User: The target is the large ribosomal subunit protein uL13, from Archaea, and a small designed protein is the binder.
Target sequence: MVLINADGLIVGRLASLVARKLLEGDEIIIINAEKAILSGSRLNNITEYRQTYVRGTTEKGPYFPKRPDQILRRTVRGMLPYKTQRGKDAMARLQVYIGTPSEFAGQPAVTLEQASYNRLSSFKYMPLGEVSKLLGAKF
Starting binder: MTELERLANELKALAPRLSKKSQKAIEILVNFYEEYRKLKARGGDSEDAREFRASLEVIFKIAVDYFEGKLAEGDDDDDDQ

A model of the two together, with the target as the first chain:
Amino acid sequence: MVLINADGLIVGRLASLVARKLLEGDEIIIINAEKAILSGSRLNNITEYRQTYVRGTTEKGPYFPKRPDQILRRTVRGMLPYKTQRGKDAMARLQVYIGTPSEFAGQPAVTLEQASYNRLSSFKYMPLGEVSKLLGAKF
Amino acid sequence: MTELERLANELKALAPRLSKKSQKAIEILVNFYEEYRKLKARGGDSEDAREFRASLEVIFKIAVDYFEGKLAEGDDDDDDQ
Repeated sequence: MVLINADGLIVGRLASLVARKLLEGDEIIIINAEKAILSGSRLNNITEYRQTYVRGTTEKGPYFPKRPDQILRRTVRGMLPYKTQRGKDAMARLQVYIGTPSEFAGQPAVTLEQASYNRLSSFKYMPLGEVSKLLGAKF
Repeated sequence: MTELERLANELKALAPRLSKKSQKAIEILVNFYEEYRKLKARGGDSEDAREFRASLEVIFKIAVDYFEGKLAEGDDDDDDQ
């Protein structure tokens, strides 16, 4: 089990590292998901072809939860072969929390330096909790 | 046309029909898309670029669904519920 404090970690980089750890068999707990940072620092330029997906809302079908923990969870899922049993088992090893549950409050959390936000390297960023609130989330 | 570009265009099209609060929220999201475009144009499809795009796609799918719902029901909630 690896306990990760998401405070100050870049969402996309954190999700990529977590997805890798999950595929290696690790159990991962992420706390303070609302404090993860949406930022585009260190991006490079390449065009990538994507399958066209027809956007369709069928009535009140698949609503995506707007909470920061669920956004982060969905970002990780998008980096796994989720439709396979291996990917499903990997996702079952992931727990994501807003804030710090009392059961983890006294435990040392790992900070992933590879995902850490560097204020000098990024000028445009937003905590995931603020993104969620823009989309109507309450937590 | 990428999935993220399509989603961004959908948000831009929704915005004029929504409240000022919703328009502000969409403007913030579109600004992140524009930052992605600028960085993609300079640096290509690095691991960082793919990771940022992936996080934005999740958020933008949620945003499109949310704001389409507000438009269908009338956008009268400028605060929390």
Everything here is computed, not measured: the structures are modelled, and the binding outcomes are predictions resting on a model's own view of the interface. The first step is I28V+E47K. Had that pair been chosen, would the binder be expected to hold the target more firmly?

Advisor: No, far less firmly, by the prediction, so the start remains the running best. In the start, I28 on the binder's second helix rests against the target's M126 and L134, and E47, at the beginning of the third helix, forms a salt bridge with the target's R13. With both changes in, the model settles on no trustworthy pose. Lysine at 47 would probably repel R13, since both are positive, but the two changes came together, so neither can be blamed alone.

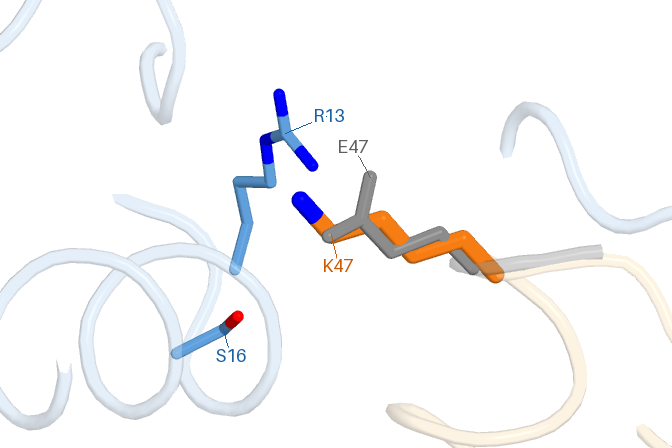
Close-up of E47K laid onto the earlier design's pose, with the old side chain gray, the new one orange and the target's R13 and S16 blue. In every panel, a dashed line is a polar contact in that particular model; the text counts only contacts that most of the models share.

User: Next, E3Q+E10Y, both on the first helix. Does this leave the predicted binding unchanged?

Advisor: No, binding is predicted to go down, and the start is kept. Neither E3 nor E10 has a lasting contact with the target, and neither do Q3 and Y10. The modelled pose shifts all the same. The contacts don't explain the loss.

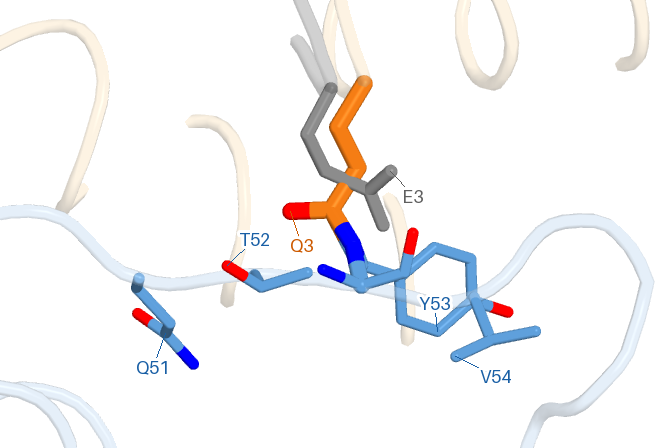
Close-up of E3Q, with the target's Q51, T52, Y53 and V54.

User: Back to position 47, this time with E47Q alone. If it went into the binder, would the complex be more or less stable?

Advisor: About equally stable, as predicted, so there is no gain to carry forward. E47's salt bridge with the target's R13 disappears. In a shifted pose, Q47 lightly brushes R13, S16, T47, E48 and Y49 of the target instead. Glutamine is polar but uncharged, so those scattered light contacts may roughly make up for the lost charge pairing.

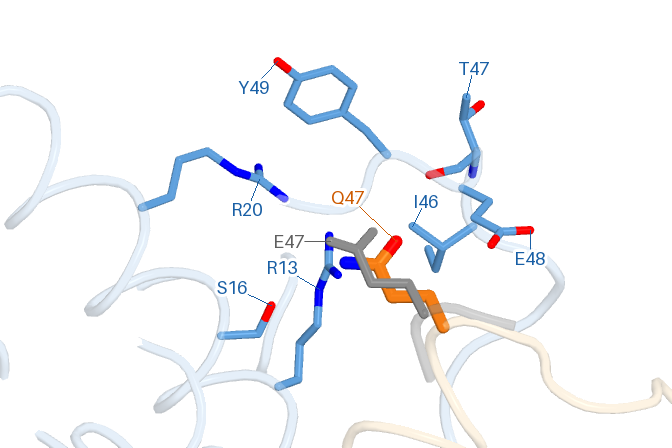
Close-up of E47Q, the old binder laid onto the new pose, with the target's R13, S16, R20, I46, T47, E48 and Y49.

User: Claim: the E35Q variant and the running best bind the target about equally. True or false?

Advisor: False; the variant is predicted to bind far worse, and the start stays in place. E35 sits on the second helix, where it lies against the target's K124 and forms a salt bridge with it. With Q35, the model finds no pose it can trust. The likely reason is charge: glutamine is close to glutamate in size but cannot form that salt bridge.

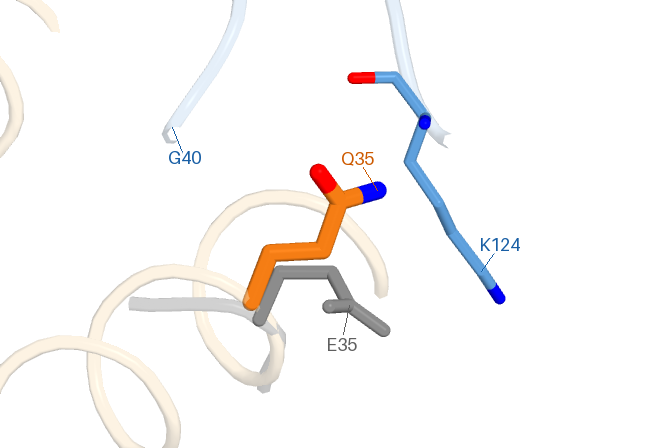
Close-up of E35Q laid onto the earlier design's pose, with the target's G40 and K124.

User: Now R53W+S55W, two tryptophans on the third helix. Might this variant be expected to bind the target more poorly?

Advisor: Yes, much poorer binding is expected, and the running best doesn't change. R53 pairs its positive charge with the target's E48, while the small S55 nestles against the target's V11. Neither tryptophan has a reliable modelled place. Bulk is a plausible culprit, as tryptophan is far larger than serine, though the step can't say which change does the harm.

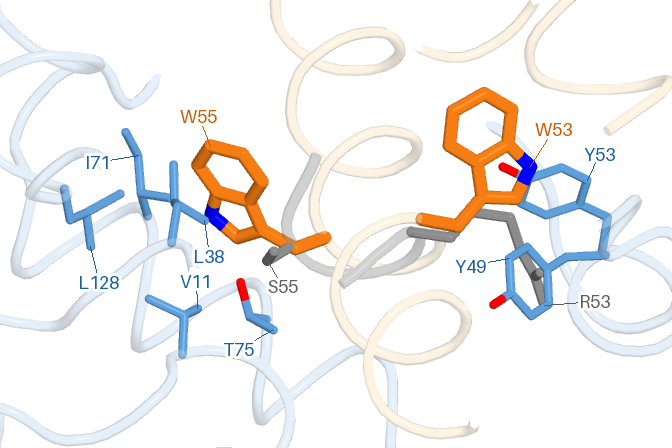
Close-up of S55W and R53W, with the target's V11, L38, Y49, Y53, I71, T75 and L128.

User: Further along that helix is I62. Had I62T been chosen, would the binder be expected to grip the target more firmly?

Advisor: Yes, more firmly, according to the prediction, and I62T is carried forward in the new running best. I62 touches the target's F64, K66, I71 and L135. In a shifted pose, T62 keeps F64, K66 and L135, gives up I71 and adds P65, where its side chain also hydrogen-bonds to the backbone. Threonine's mix of a polar hydroxyl and a small greasy part probably suits this spot, where backbone and hydrophobic side chains lie side by side.

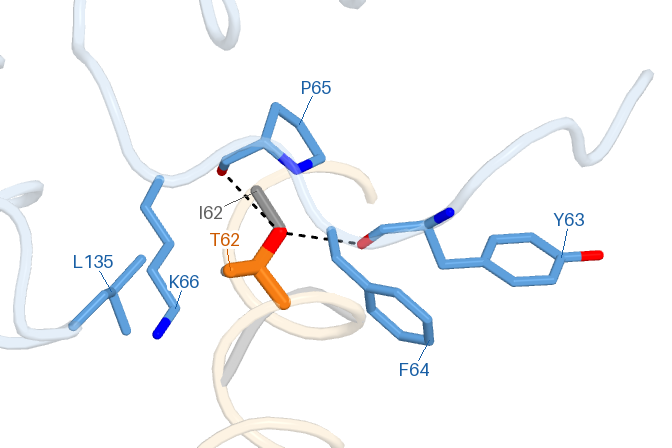
Close-up of I62T, the old binder laid onto the new pose, with the target's Y63, F64, P65, K66 and L135.

User: On top of I62T, does F52K leave the predicted binding unchanged?

Advisor: No, binding is predicted to go down, and by a lot; F52 stays. This phenylalanine on the third helix covers the target's L38, S39 and G40. The model has no dependable pose with K52. A charged lysine is probably a poor replacement for a flat, greasy ring against L38.

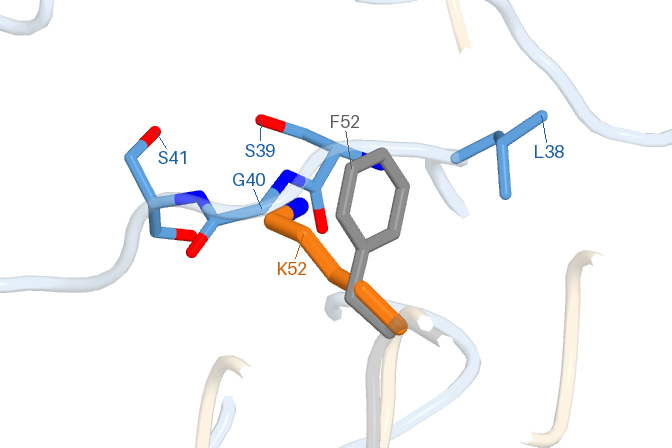
Close-up of F52K laid onto the earlier design's pose, with the target's L38, S39, G40 and S41.

User: If L29I went into the second helix, would the complex with the target be more or less stable?

Advisor: Less stable, the prediction says, so L29 is kept. Yet the contacts seem to improve: L29 only grazes the target's L135, whereas I29 lies against both L134 and L135. Both side chains are greasy and equal in atom count, and the contacts offer no reason for the loss.

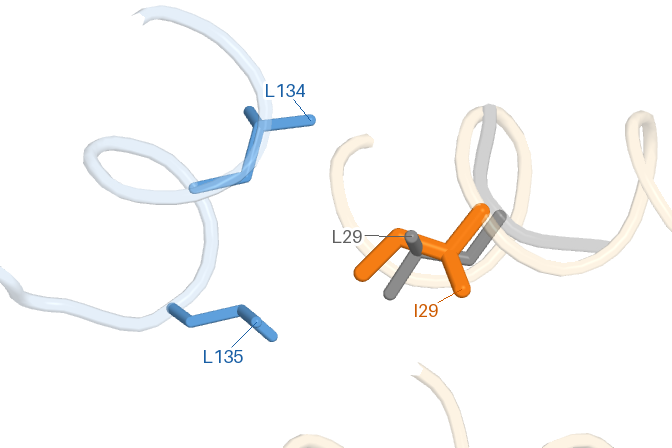
Close-up of L29I, with the target's L134 and L135.

User: Claim: the I28R+E57D variant and the running best bind the target about equally. True or false?

Advisor: False; the variant is predicted to bind far worse, and both changes are dropped. I28 sits against the target's M126 and L134, but R28 has no lasting contact, and the whole pose is different. E57 has no steady contact with the target before or after its change. Putting a charge where a greasy side chain met greasy partners is the likelier problem, though the pair was never separated.

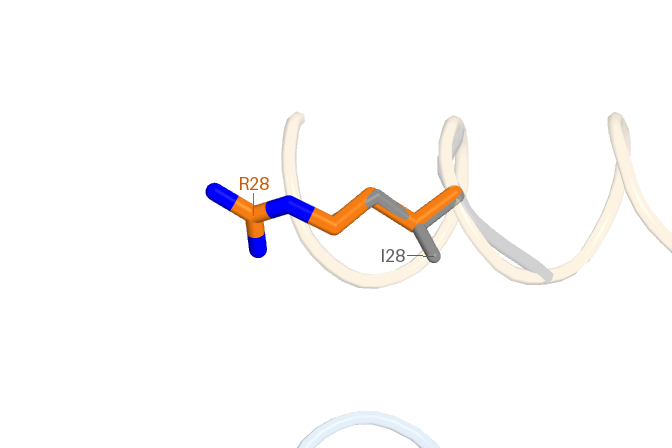
Close-up of I28R, the old binder laid onto the new pose, with no target residue close enough to be drawn.

User: L56 is next, on the third helix. Might the L56M variant be expected to bind the target more poorly?

Advisor: Yes, poorer binding is expected, so L56 remains. Leucine and methionine both rest against the target's L38. The differences lie nearby: the binder's L29 gains L134, Y36 gains G40, and L39 trades G40 for F123, while V58 loses I71. With gains and losses so mixed, the contacts don't settle why the result is worse.

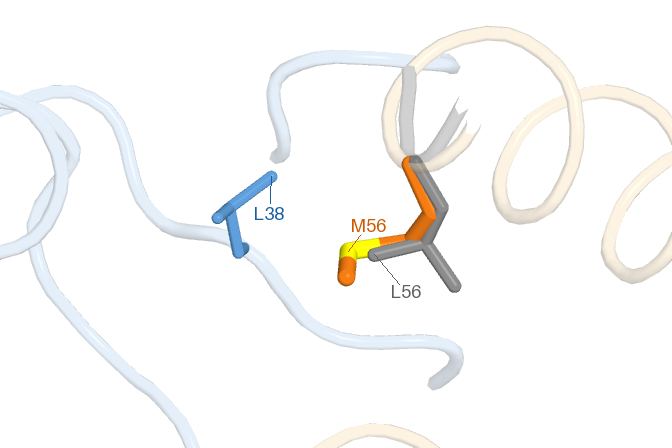
Close-up of L56M, with the target's L38.

User: Had A54S been chosen, a small change on the same helix, would the binder be predicted to hold on more firmly?

Advisor: No, less firmly, in the model's estimate, and A54 is retained. Alanine and serine alike only skim the target's M79, so the contact list shows no difference. Serine's polar hydroxyl may be slightly unwelcome beside a greasy methionine, but that is a tentative reading.

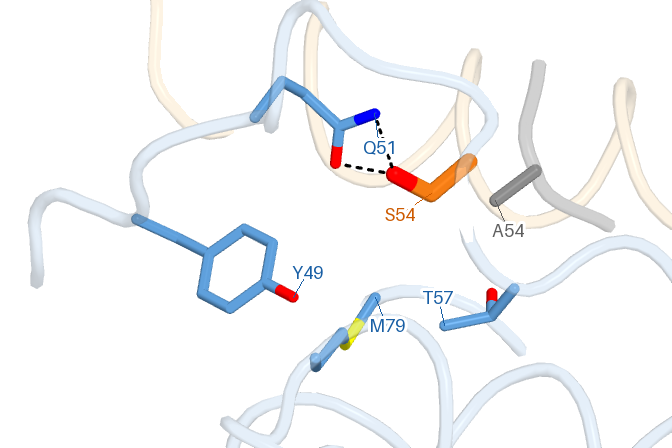
Close-up of A54S, with the target's Y49, Q51, T57 and M79.

User: Does D48E+D65H, at two positions on the third helix, leave the predicted binding unchanged?

Advisor: No, binding is predicted to go up, and both changes join I62T in the running best. D48 has a salt bridge with the target's R42; E48 keeps it and also lies against that arginine. At 65, aspartate and histidine both touch the target's F64. Glutamate's extra length and histidine's aromatic ring could each help, but the step doesn't show how the gain is shared.

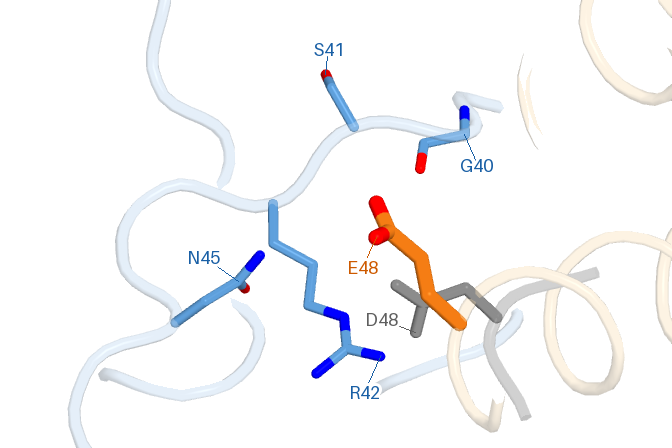
Close-up of D48E, with the target's G40, S41, R42 and N45.

User: If L39R+E51L went into the binder, would the complex be more or less stable?

Advisor: Far less stable, as predicted, so neither change is kept. L39, on the second helix, rests against the target's G40; R39 instead hydrogen-bonds to that residue's backbone through its side chain. On the third helix, E51 touches G12, R13 and S16, with a salt bridge to R13 and a hydrogen bond to S16. L51 still touches those three and adds M79, but both polar links are gone. Losing the negative charge opposite R13 is a likely cost, though L39R may contribute.

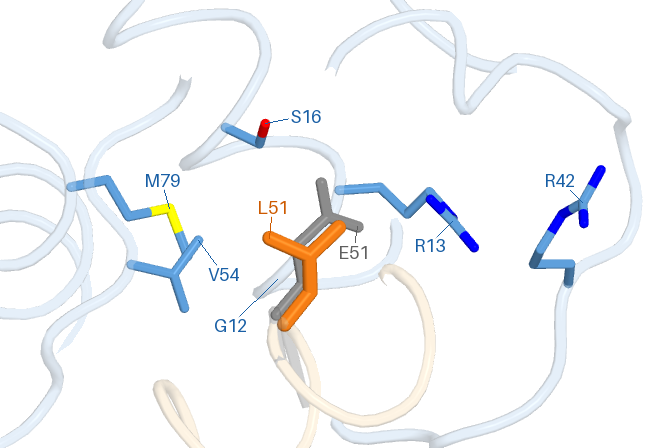
Close-up of E51L, with the target's G12, R13, S16, R42, V54 and M79.

User: Claim: the variant with R42S+F67V, both on the binder, and the running best bind the target about equally. True or false?

Advisor: False; the variant is predicted to bind far worse, and the running best stands. The binder's R42 only skims the target's F123, and F67 only skims L134. With S42 and V67, no pose can be relied on. Both replacements are smaller, but such light contacts don't account for so large a drop.

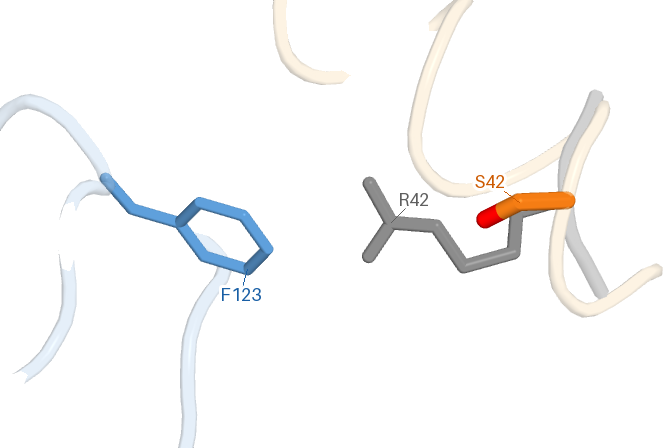
Close-up of R42S laid onto the earlier design's pose, with the target's F123.

User: Now V58A, in the middle of the third helix. Might it be expected to bind the target more poorly?

Advisor: Yes, far poorer binding is expected, and V58 stays. This valine sits against the target's I71, R74 and T75. With alanine, the model loses any trustworthy pose. Alanine is probably too small to fill the space.

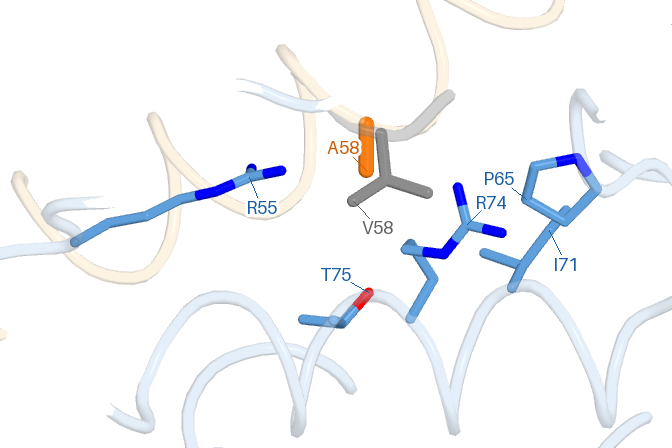
Close-up of V58A laid onto the earlier design's pose, with the target's R55, P65, I71, R74 and T75.

User: And the opposite in size: had V58W been chosen, would the binder be predicted to hold the target more firmly?

Advisor: No, far less firmly, by the prediction, so V58 is kept again. W58 touches the target's P65 and R74 but gives up I71 and T75. Tryptophan is probably too big here, just as alanine seems too small, which points to a site that takes a mid-sized greasy side chain.

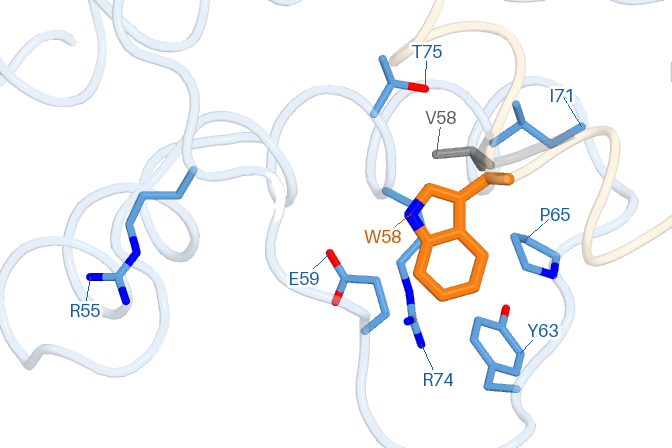
Close-up of V58W, with the target's R55, E59, Y63, P65, I71, R74 and T75.

User: E35Q comes round again, now on a running best that carries I62T, D48E and D65H. Does it leave the predicted binding unchanged?

Advisor: No, binding is predicted to go up this time, and E35Q is carried forward. In this running best, E35 merely grazes the target's F123 and K124, with no salt bridge left to lose. Q35 rests against G40 and F123, and its side chain hydrogen-bonds to the backbone of G40 and K124. A neutral, polar amide seems well suited to backbone groups. The same change failed on the start, so its value depends on the rest of the design.

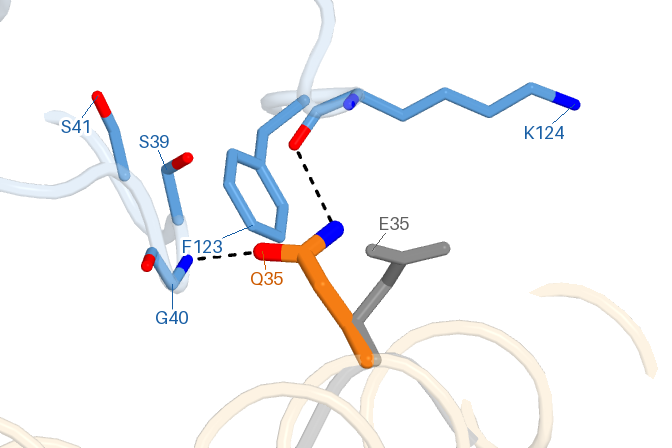
Close-up of E35Q, with the target's S39, G40, S41, F123 and K124.

User: If L56I went into this new running best, would the complex be more or less stable?

Advisor: Far less stable, the prediction says, so L56 is kept. Isoleucine touches the target's L38 just as leucine does. Elsewhere, the binder's F32 loses its contact with Y125. That one loss hardly explains so large a drop.

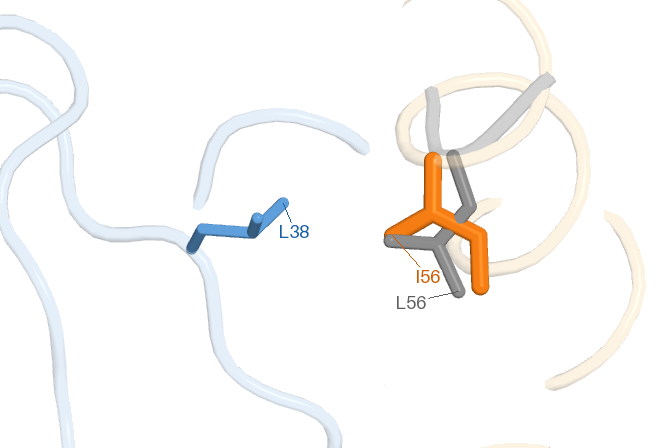
Close-up of L56I, with the target's L38.

User: That was the last step. Which design comes out best?

Advisor: The one carrying I62T, D48E, D65H and E35Q, which is predicted to bind far better than the start.
Final binder: MTELERLANELKALAPRLSKKSQKAIEILVNFYEQYRKLKARGGDSEEAREFRASLEVIFKTAVHYFEGKLAEGDDDDDDQ
In its modelled complex, Q35 and T62 keep their hydrogen bonds to the target's backbone, and H65 still touches F64. E47 now has salt bridges with R13 and R20 and a hydrogen bond to T52. E48's contact with R42 is no longer among the contacts, so its part in the gain is unclear.

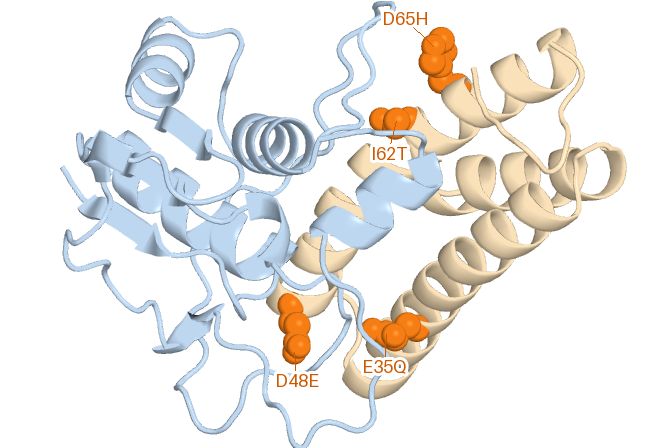
The whole final complex, with the target pale blue, the binder pale orange and the side chains that differ from the start shown as orange spheres.

User: So what does this target want from a binder?

Advisor: The predictions favor a greasy core on the binder's second and third helices, framed by well-placed polar groups. V58 is the clearest case: facing I71, R74 and T75, it does far better than either alanine or tryptophan. L56, against L38, is best left as leucine, since methionine and isoleucine both do worse. F52 should keep its ring over L38, S39 and G40 rather than become lysine. I28 belongs with M126 and L134, and both variants that changed it did far worse, though each carried a second change. A25, F32, I59 and Y66 also line the modelled interface, but no step tests them.

Around that core, an acid at 51 suits R13 and S16, although its replacement was tried only alongside L39R. At 47, glutamine does about as well as glutamate, while lysine appeared only in a failing pair. Threonine at 62 is favored for reaching the backbone of P65, and glutamine at 35 for reaching that of G40 and K124, but only in the later design. Glutamate at 48 and histidine at 65 are favored as a pair.

What to avoid, on these predictions, is a charge in the greasy patches, a wrong-sized side chain at 58, and tryptophan at 53 and 55 together. Contact lists alone are not a safe guide either: L29I gains contacts and is still predicted to bind worse.